The binder covers a patch of strands, helices and loops on an adenylyltransferase/cytidyltransferase family protein from Burkholderiales. It is an 80-residue minibinder, and every substitution below is made in it. All structures and effects described here come from a computer model and are plausible predictions that no experiment has checked.

Target sequence: MKLSDWSRLGLAELRPIGYTSGVFDFFHLGHAHYLSVCKSYCTTLVVGVDVDELVTARKGTGKPVDSFPVRVESVCRHGAADFVIEMSLSNDEILQKLRPEIYFIPDNRSLSVERLDLLRHLSIELVVVPYTHGISSTLLTGVGRLP

Starting design: EEREEAFEEFLEDLFEAFASVDSDDPDSDVDDILDAMQKKYKKKKKGVPPSAFIFDPKNGDFPGYIFVTKKAARKLLKAQ

The two are predicted to dock like this:
Amino acid sequence: MKLSDWSRLGLAELRPIGYTSGVFDFFHLGHAHYLSVCKSYCTTLVVGVDVDELVTARKGTGKPVDSFPVRVESVCRHGAADFVIEMSLSNDEILQKLRPEIYFIPDNRSLSVERLDLLRHLSIELVVVPYTHGISSTLLTGVGRLP
Amino acid sequence: EEREEAFEEFLEDLFEAFASVDSDDPDSDVDDILDAMQKKYKKKKKGVPPSAFIFDPKNGDFPGYIFVTKKAARKLLKAQ
């Protein structure tokens, strides 16, 4: 089988591709459930993980609690993610290069008009995962760090 | 309309890398390939998580270092 044949077969078997990003600090059952729901919509889930410097700039000294390698391992060990990307590019650049069928955000986030226009232009479906309305507060809130 | 060329190039490079570490030994299996991949890339500056390996594709504009989970790699190799 030629290398180009493998690439073509791999691409077809990997779709639909979903994408989401986040910090995933102090990885807990809320993060795990969020990623599992994302994975239930797609064959391949790509997860972006923010680098330490971005998190510290946004959340202050002492954040993140877990370093980037620890946060990546937590995401990888959970098992829903197939590929993890270090967030060295913007989400817009990743969406353009990856061209997933689905972009996931938690229901406590909104997107700029520019991002929404990009999703429409690229024919990427936006799926809002319910995070704040039941799962986090009822089943997963207060649960400690996963082992 | 734009093609998904960056991700296709990533996949081509990944499968080429799998082939480069695959043994001629007929008793070699998927776990041998994954161990070889993790060993080949384990010295990356970013630290290598035990549940994945780092892959840096040679070609294309995809976003640099990508962590390929061992679960995904096994799935890709068995689908061949």

What happens when the starting design receives Glu8Phe in its first helix and Pro49Glu in a loop?

Result: The pair is predicted to diminish binding sharply, and no reliable pose emerges. Glu8 originally rests against target Leu11, and Pro49 against target Glu73. A new glutamate could repel Glu73, though the bulky phenylalanine may also contribute.

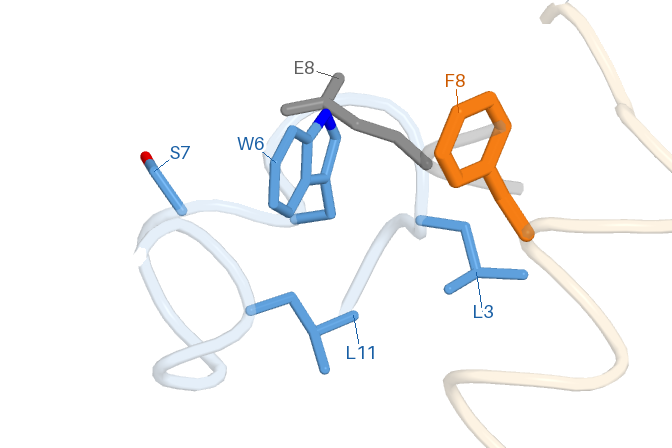
Glu8Phe near target Trp6 and Leu11, with the old side chain gray, the new one orange and target residues blue. Only one of the repeated predictions is pictured each time, with dashes for its possible hydrogen bonds; the description keeps to bonds found in a majority of the models.

How does the starting design fare with Glu16Ile, Pro50Lys and, in its second strand, Phe67Trp?

Result: It becomes a poorer predicted binder. Ile16 still touches target Leu3, while Trp67 keeps the phenylalanine's contacts with target Phe68, Val72 and Val84 and also reaches Glu86. The trouble may lie in the loop: Lys50 gives up the proline's contact with target Glu73, and binder Ser51 loses its backbone hydrogen bond to that residue.

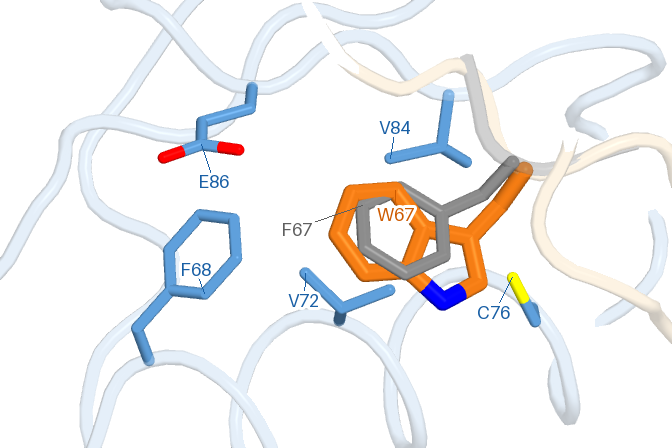
Phe67Trp beside target Phe68, Val72, Val84 and Glu86.

What about Glu4Ile, Phe10His and Ile66Val?

Result: Predicted binding falls steeply, with no dependable pose. Glu4 only grazes target Arg15, but Phe10 and Ile66 both lie against target Phe83. A polar histidine may be a poor partner for that nonpolar ring.

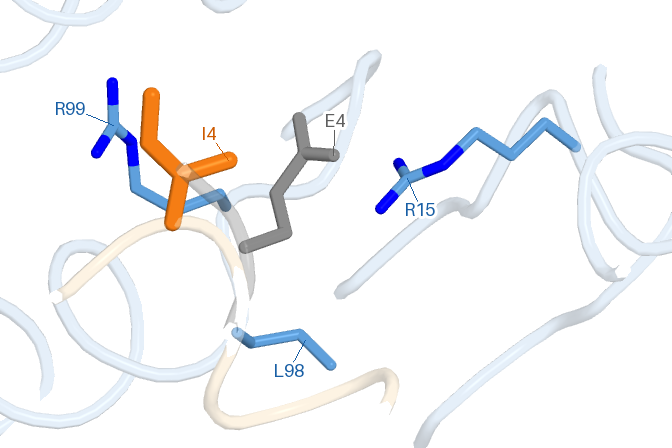
Glu4Ile near target Arg15, Leu98 and Arg99.

How do Glu8Arg, Phe67His and the third-helix substitution Leu76Arg affect the starting design?

Result: They are predicted to diminish binding greatly, and the model finds no convincing complex. The original side chains meet target Leu11, the Phe68/Val72/Val84 cluster and Leu14, respectively. Those hydrophobic surfaces probably offer little to arginine or histidine.

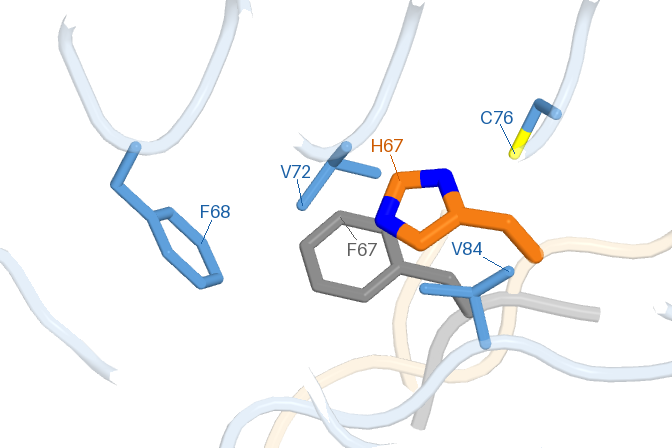
Phe67His beside target Phe68, Val72 and Val84.

What follows from Leu14Met with two loop substitutions, Pro49Arg and Pro63Asn?

Result: This design is a much poorer predicted binder, with an uncertain pose. Binder Leu14 hardly reaches target Phe83, whereas Pro49 contacts target Glu73 and Pro63 contacts Ile85 and Leu89. Both charges have now fared badly at position 49, suggesting that proline's rigidity matters, although neither was tested alone.

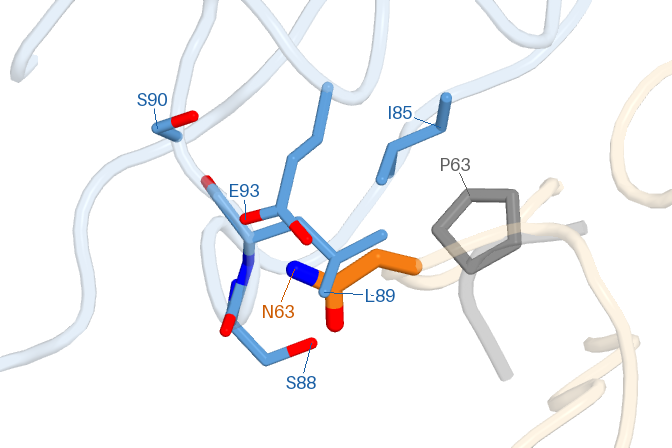
Pro63Asn laid onto the earlier pose, near target Ile85 and Leu89.

And if Ala6Leu is paired with Phe67Val?

Result: A large loss of binding is predicted, and no trustworthy pose remains. Leucine might crowd target Lys97, where Ala6 sits. Valine is hydrophobic but may be too short to span target Phe68, Val72 and Val84 as phenylalanine does.

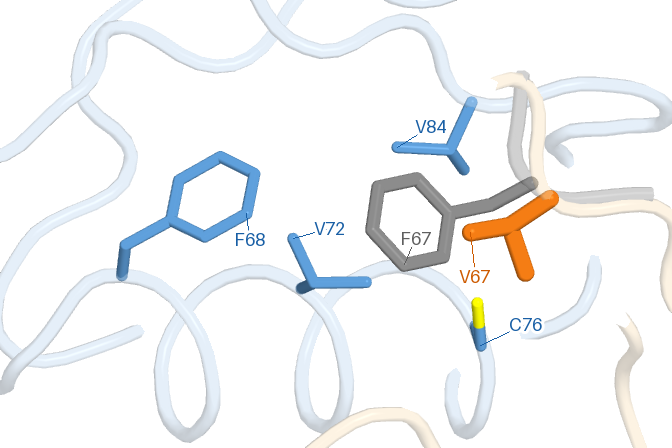
Phe67Val beside target Phe68, Val72 and Val84.

What do Leu14Phe in the first helix and Phe62Glu in a loop do?

Result: They make a far poorer predicted binder that the model cannot place reliably. Binder Leu14 is marginal to the interface, but Phe62 nestles against target Ile85, Lys97 and Leu98. Even with a lysine nearby, a carboxylate probably cannot replace that nonpolar packing.

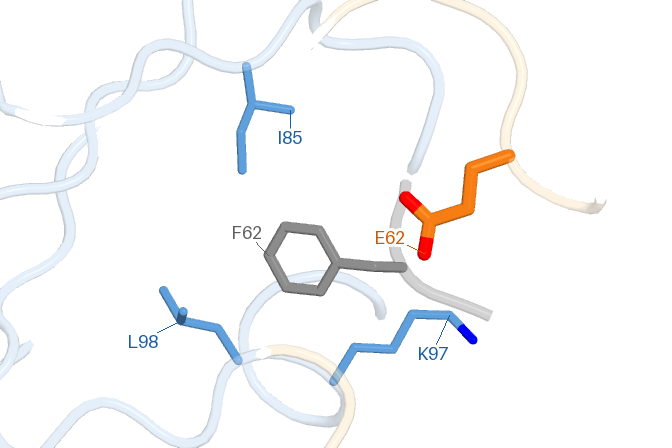
Phe62Glu laid onto the earlier pose, near target Ile85, Lys97 and Leu98.

How does the starting design respond to Asp61Ser and Ile66Val?

Result: The pair is predicted to boost binding and is carried forward. Ser61 loses the aspartate's backbone hydrogen bond to target Lys97. Val66 keeps target Phe83 and adds Ile85, while binder Phe7 gains Phe83, so the smaller side chain may allow a closer fit. Ile66Val alone is therefore unlikely to explain the earlier setback alongside Glu4Ile and Phe10His.

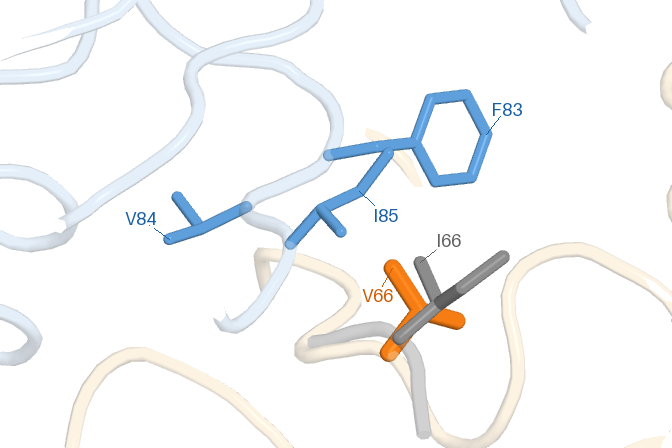
Ile66Val beside target Phe83, Val84 and Ile85.

What if the best design so far takes Glu5Asp and, in its second strand, Thr69Leu?

Result: It becomes a better predicted binder, and both substitutions stay. Asp5 merely brushes target Lys97. Leu69 forfeits threonine's side-chain hydrogen bonds to the backbone of target Ala81 and Asp82, but keeps the backbone pairing with Asp82 and packs against Cys76, Asp82 and now Ala81. Nonpolar bulk seems to suit this spot. Binder Lys75 also stops sitting close to the like-charged target Lys39.

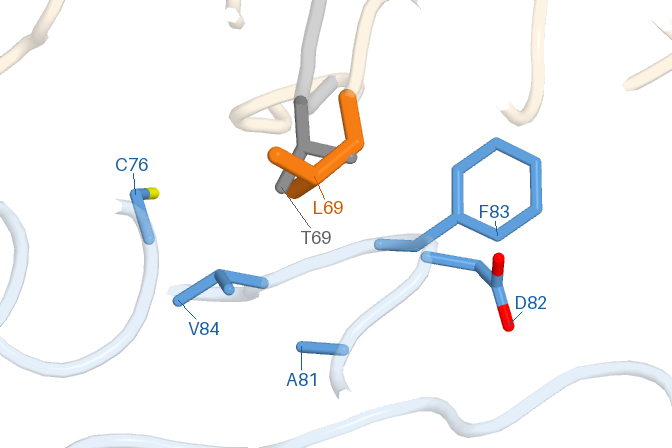
Thr69Leu beside target Cys76, Ala81 and Asp82.

What comes of Glu8Asn and Asp13Leu, both in the first helix?

Result: Predicted binding is essentially unchanged, and neither is kept. Asn8 retains only a faint contact with target Leu11, position 13 has no consistent partner before or after, and binder Ala19 gains target Leu3. Glutamate appears dispensable at both edges of this pairing's effect only in part: the pair shows just that these two acidic residues can be replaced together.

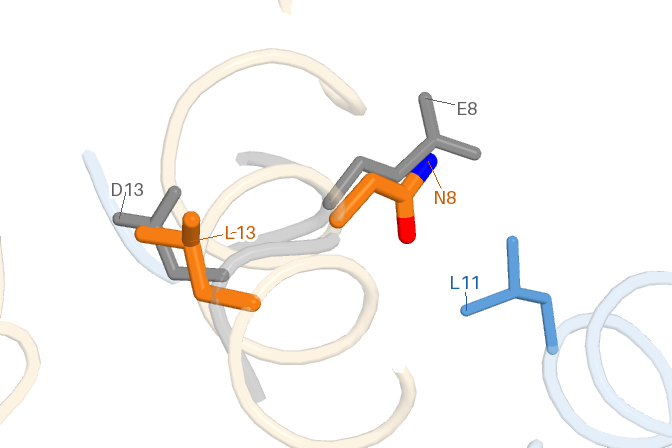
Glu8Asn and Asp13Leu, with target Leu11.

How does the best design so far fare with Leu11Ile and Leu69Lys?

Result: Binding is predicted to diminish markedly, with no credible pose. Binder Leu11 contacts target Leu11 and Leu14, a fit that isoleucine's different branching could disturb. Lysine brings a charge to the spot beside target Cys76 and Ala81, which nearby Asp82 may not offset.

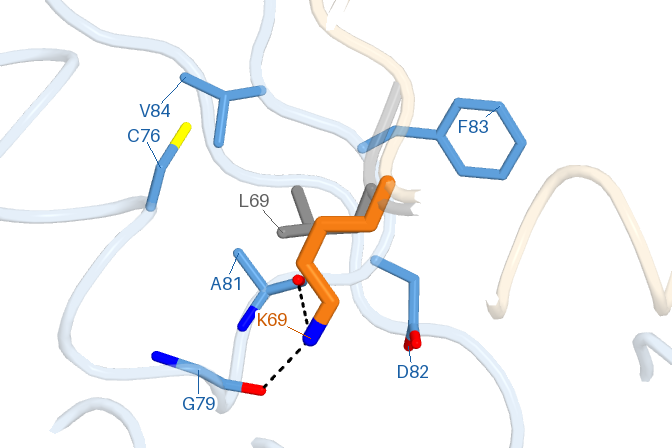
Leu69Lys beside target Cys76, Ala81 and Asp82.

What about Leu11Trp, Glu12Leu and Phe62Gln?

Result: This is a far poorer predicted binder, and its pose is unresolved. Glu12 only skims target Leu3. Tryptophan may be too large beside target Leu11 and Leu14, while glutamine removes the ring now lying against target Leu89, Ile94, Lys97 and Leu98.

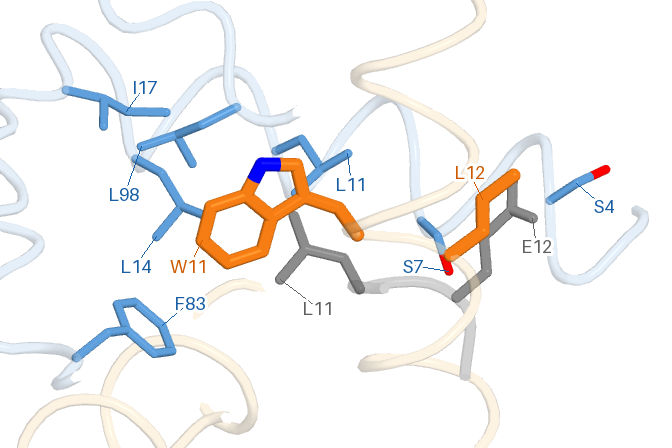
Leu11Trp and Glu12Leu, with target Leu11, Leu14, Ile17 and Phe83.

What is the effect of Phe7Lys in the first helix and Val68Thr in the second strand?

Result: Predicted binding drops heavily, leaving no dependable pose. Phe7 sits among target Leu14, Ile17, Phe83 and Leu98, and Val68 touches Phe83. Burying a charge and a hydroxyl in this oily region is probably costly.

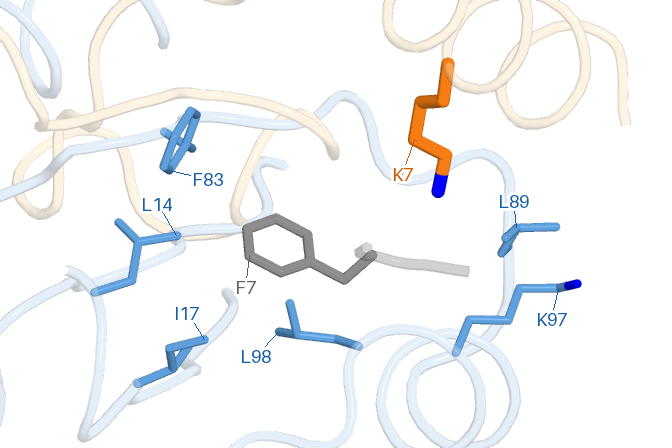
Phe7Lys laid onto the earlier pose, among target Leu14, Ile17, Phe83 and Leu98.

How do Ser51Thr, Tyr65Pro and the third-helix substitution Ala72Met work out?

Result: Together they are predicted to boost binding, giving a new best design so far. Position 51 still just grazes target Cys76. Where tyrosine scarcely reaches target Glu86, Pro65 packs against it and forms a backbone hydrogen bond. Met72 extends beyond alanine's partner, target Asp82, to Leu14 and Phe83. Added backbone pairing and nonpolar cover may outweigh the lost contacts of binder Val66 with target Ile85 and binder Gln80 with target Trp6.

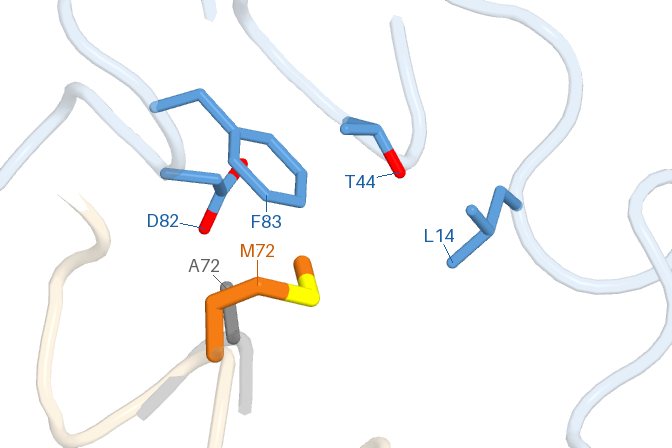
Ala72Met beside target Leu14, Asp82 and Phe83.

What happens with Leu11Tyr and, in the first strand, Ala52Ser?

Result: The design is a much poorer predicted binder. Tyr11 abandons target Leu14 and only brushes Leu9, Ser52 loses a faint contact with target Cys76, and binder Pro63 leaves target Leu89. With the isoleucine and tryptophan designs, this suggests that position 11 needs leucine's shape.

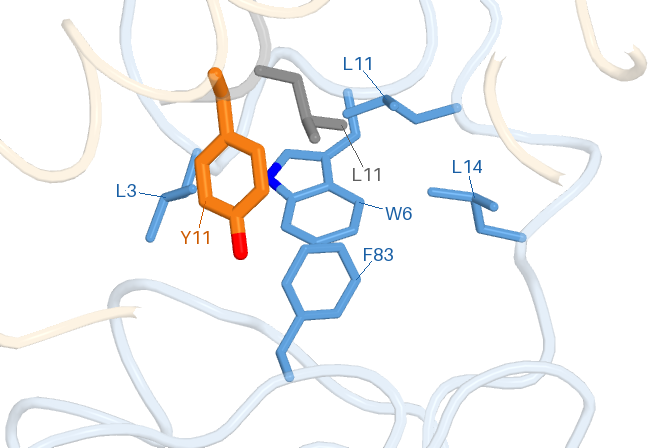
Leu11Tyr near target Trp6, Leu11, Leu14 and Phe83.

How about Ala6Gly with Gln80Leu at the binder's C-terminus?

Result: These are predicted to diminish binding. Glycine loses most of alanine's contact with target Lys97 and may loosen the helix. Leu80 trades glutamine's hydrogen bond to target Ser7 for packing on Met1. Binder Leu76 gains target Trp6, apparently without making up the difference.

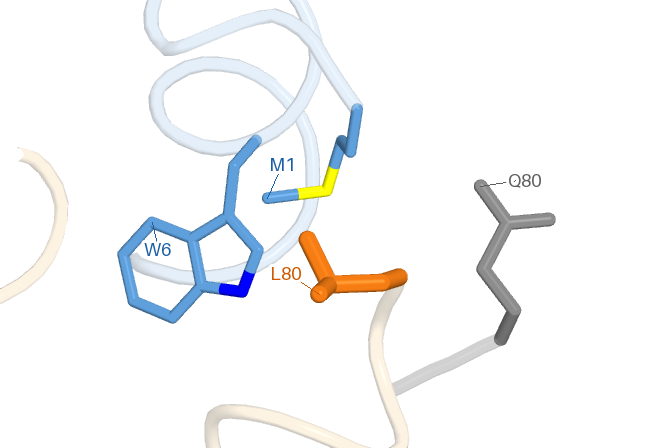
Gln80Leu near target Met1 and Trp6, with the old binder laid onto the new pose.

What do Pro63Asp and Leu76Phe do to the best design so far?

Result: A much poorer predicted binder emerges, in a shifted pose. Phe76 keeps target Leu14 and adds Phe83, but Asp63 loses target Ile94 and barely reaches Leu89 and Lys97. Binder Phe62 slips off target Ile85 and Leu98, and Pro65 loses its hydrogen bond to Glu86. The proline may hold this loop in place, though the larger Phe76 could also displace the binder.

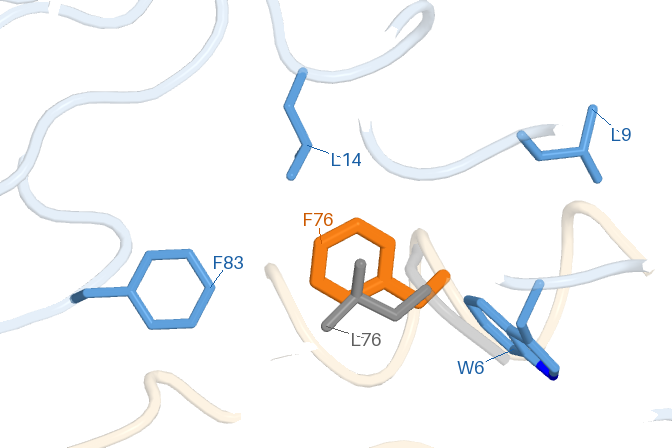
Leu76Phe beside target Trp6, Leu14 and Phe83.

And what about Ala6Lys with Val68Leu?

Result: Predicted binding declines sharply, and no reliable pose is found. Lysine at position 6 could repel target Lys97, while leucine may fit target Phe83 less well than the compact, strand-favoring valine.

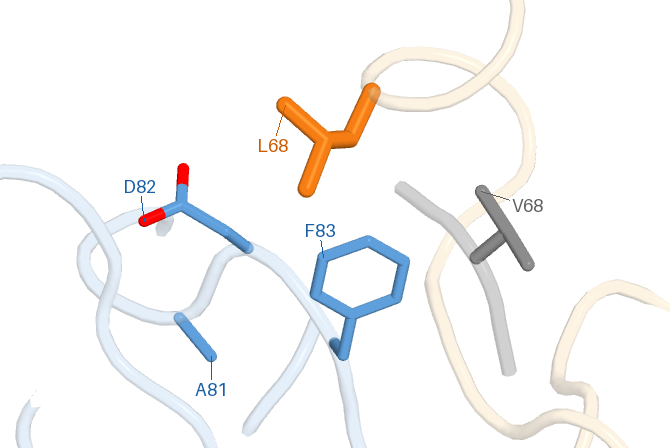
Val68Leu laid onto the earlier pose, near target Ala81, Asp82 and Phe83.

The best design overall carries Glu5Asp, Ser51Thr, Asp61Ser, Tyr65Pro, Ile66Val, Thr69Leu and Ala72Met. It is a far better predicted binder than the starting design, with a confidently modelled interface.

Final design: EEREDAFEEFLEDLFEAFASVDSDDPDSDVDDILDAMQKKYKKKKKGVPPTAFIFDPKNGSFPGPVFVLKKMARKLLKAQ

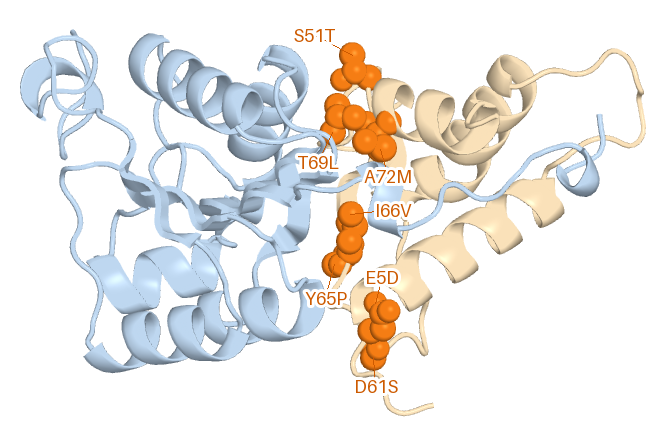
The final complex, with the target pale blue, the binder pale orange and side chains that differ from the start shown as orange spheres.

What does this target want from a binder? Substitutions were always made in groups, so individual preferences are inferences. The predictions favor a binder strand that pairs with the target backbone, through Pro65, Phe67 and Leu69 to target Glu86, Val84 and Asp82. Around target Phe83 they favor hydrophobic cover from binder Phe7, Phe10, Val66, Val68 and Met72, with binder Leu11, Met72 and Leu76 on target Leu14.

They also favor phenylalanine at 67 against target Phe68 and Val72, leucine at 69 beside target Cys76, and Phe62 with Pro63 over the target's Ile85, Leu89, Ile94 and Leu98. At the rim, small Ala6, rigid Pro49 and hydrogen-bonding Gln80 appear worth keeping. The predictions argue against charged or strongly polar side chains in the hydrophobic contacts, and against reshaping binder positions 11, 67 and 68, where even other nonpolar residues appear only in poorer designs.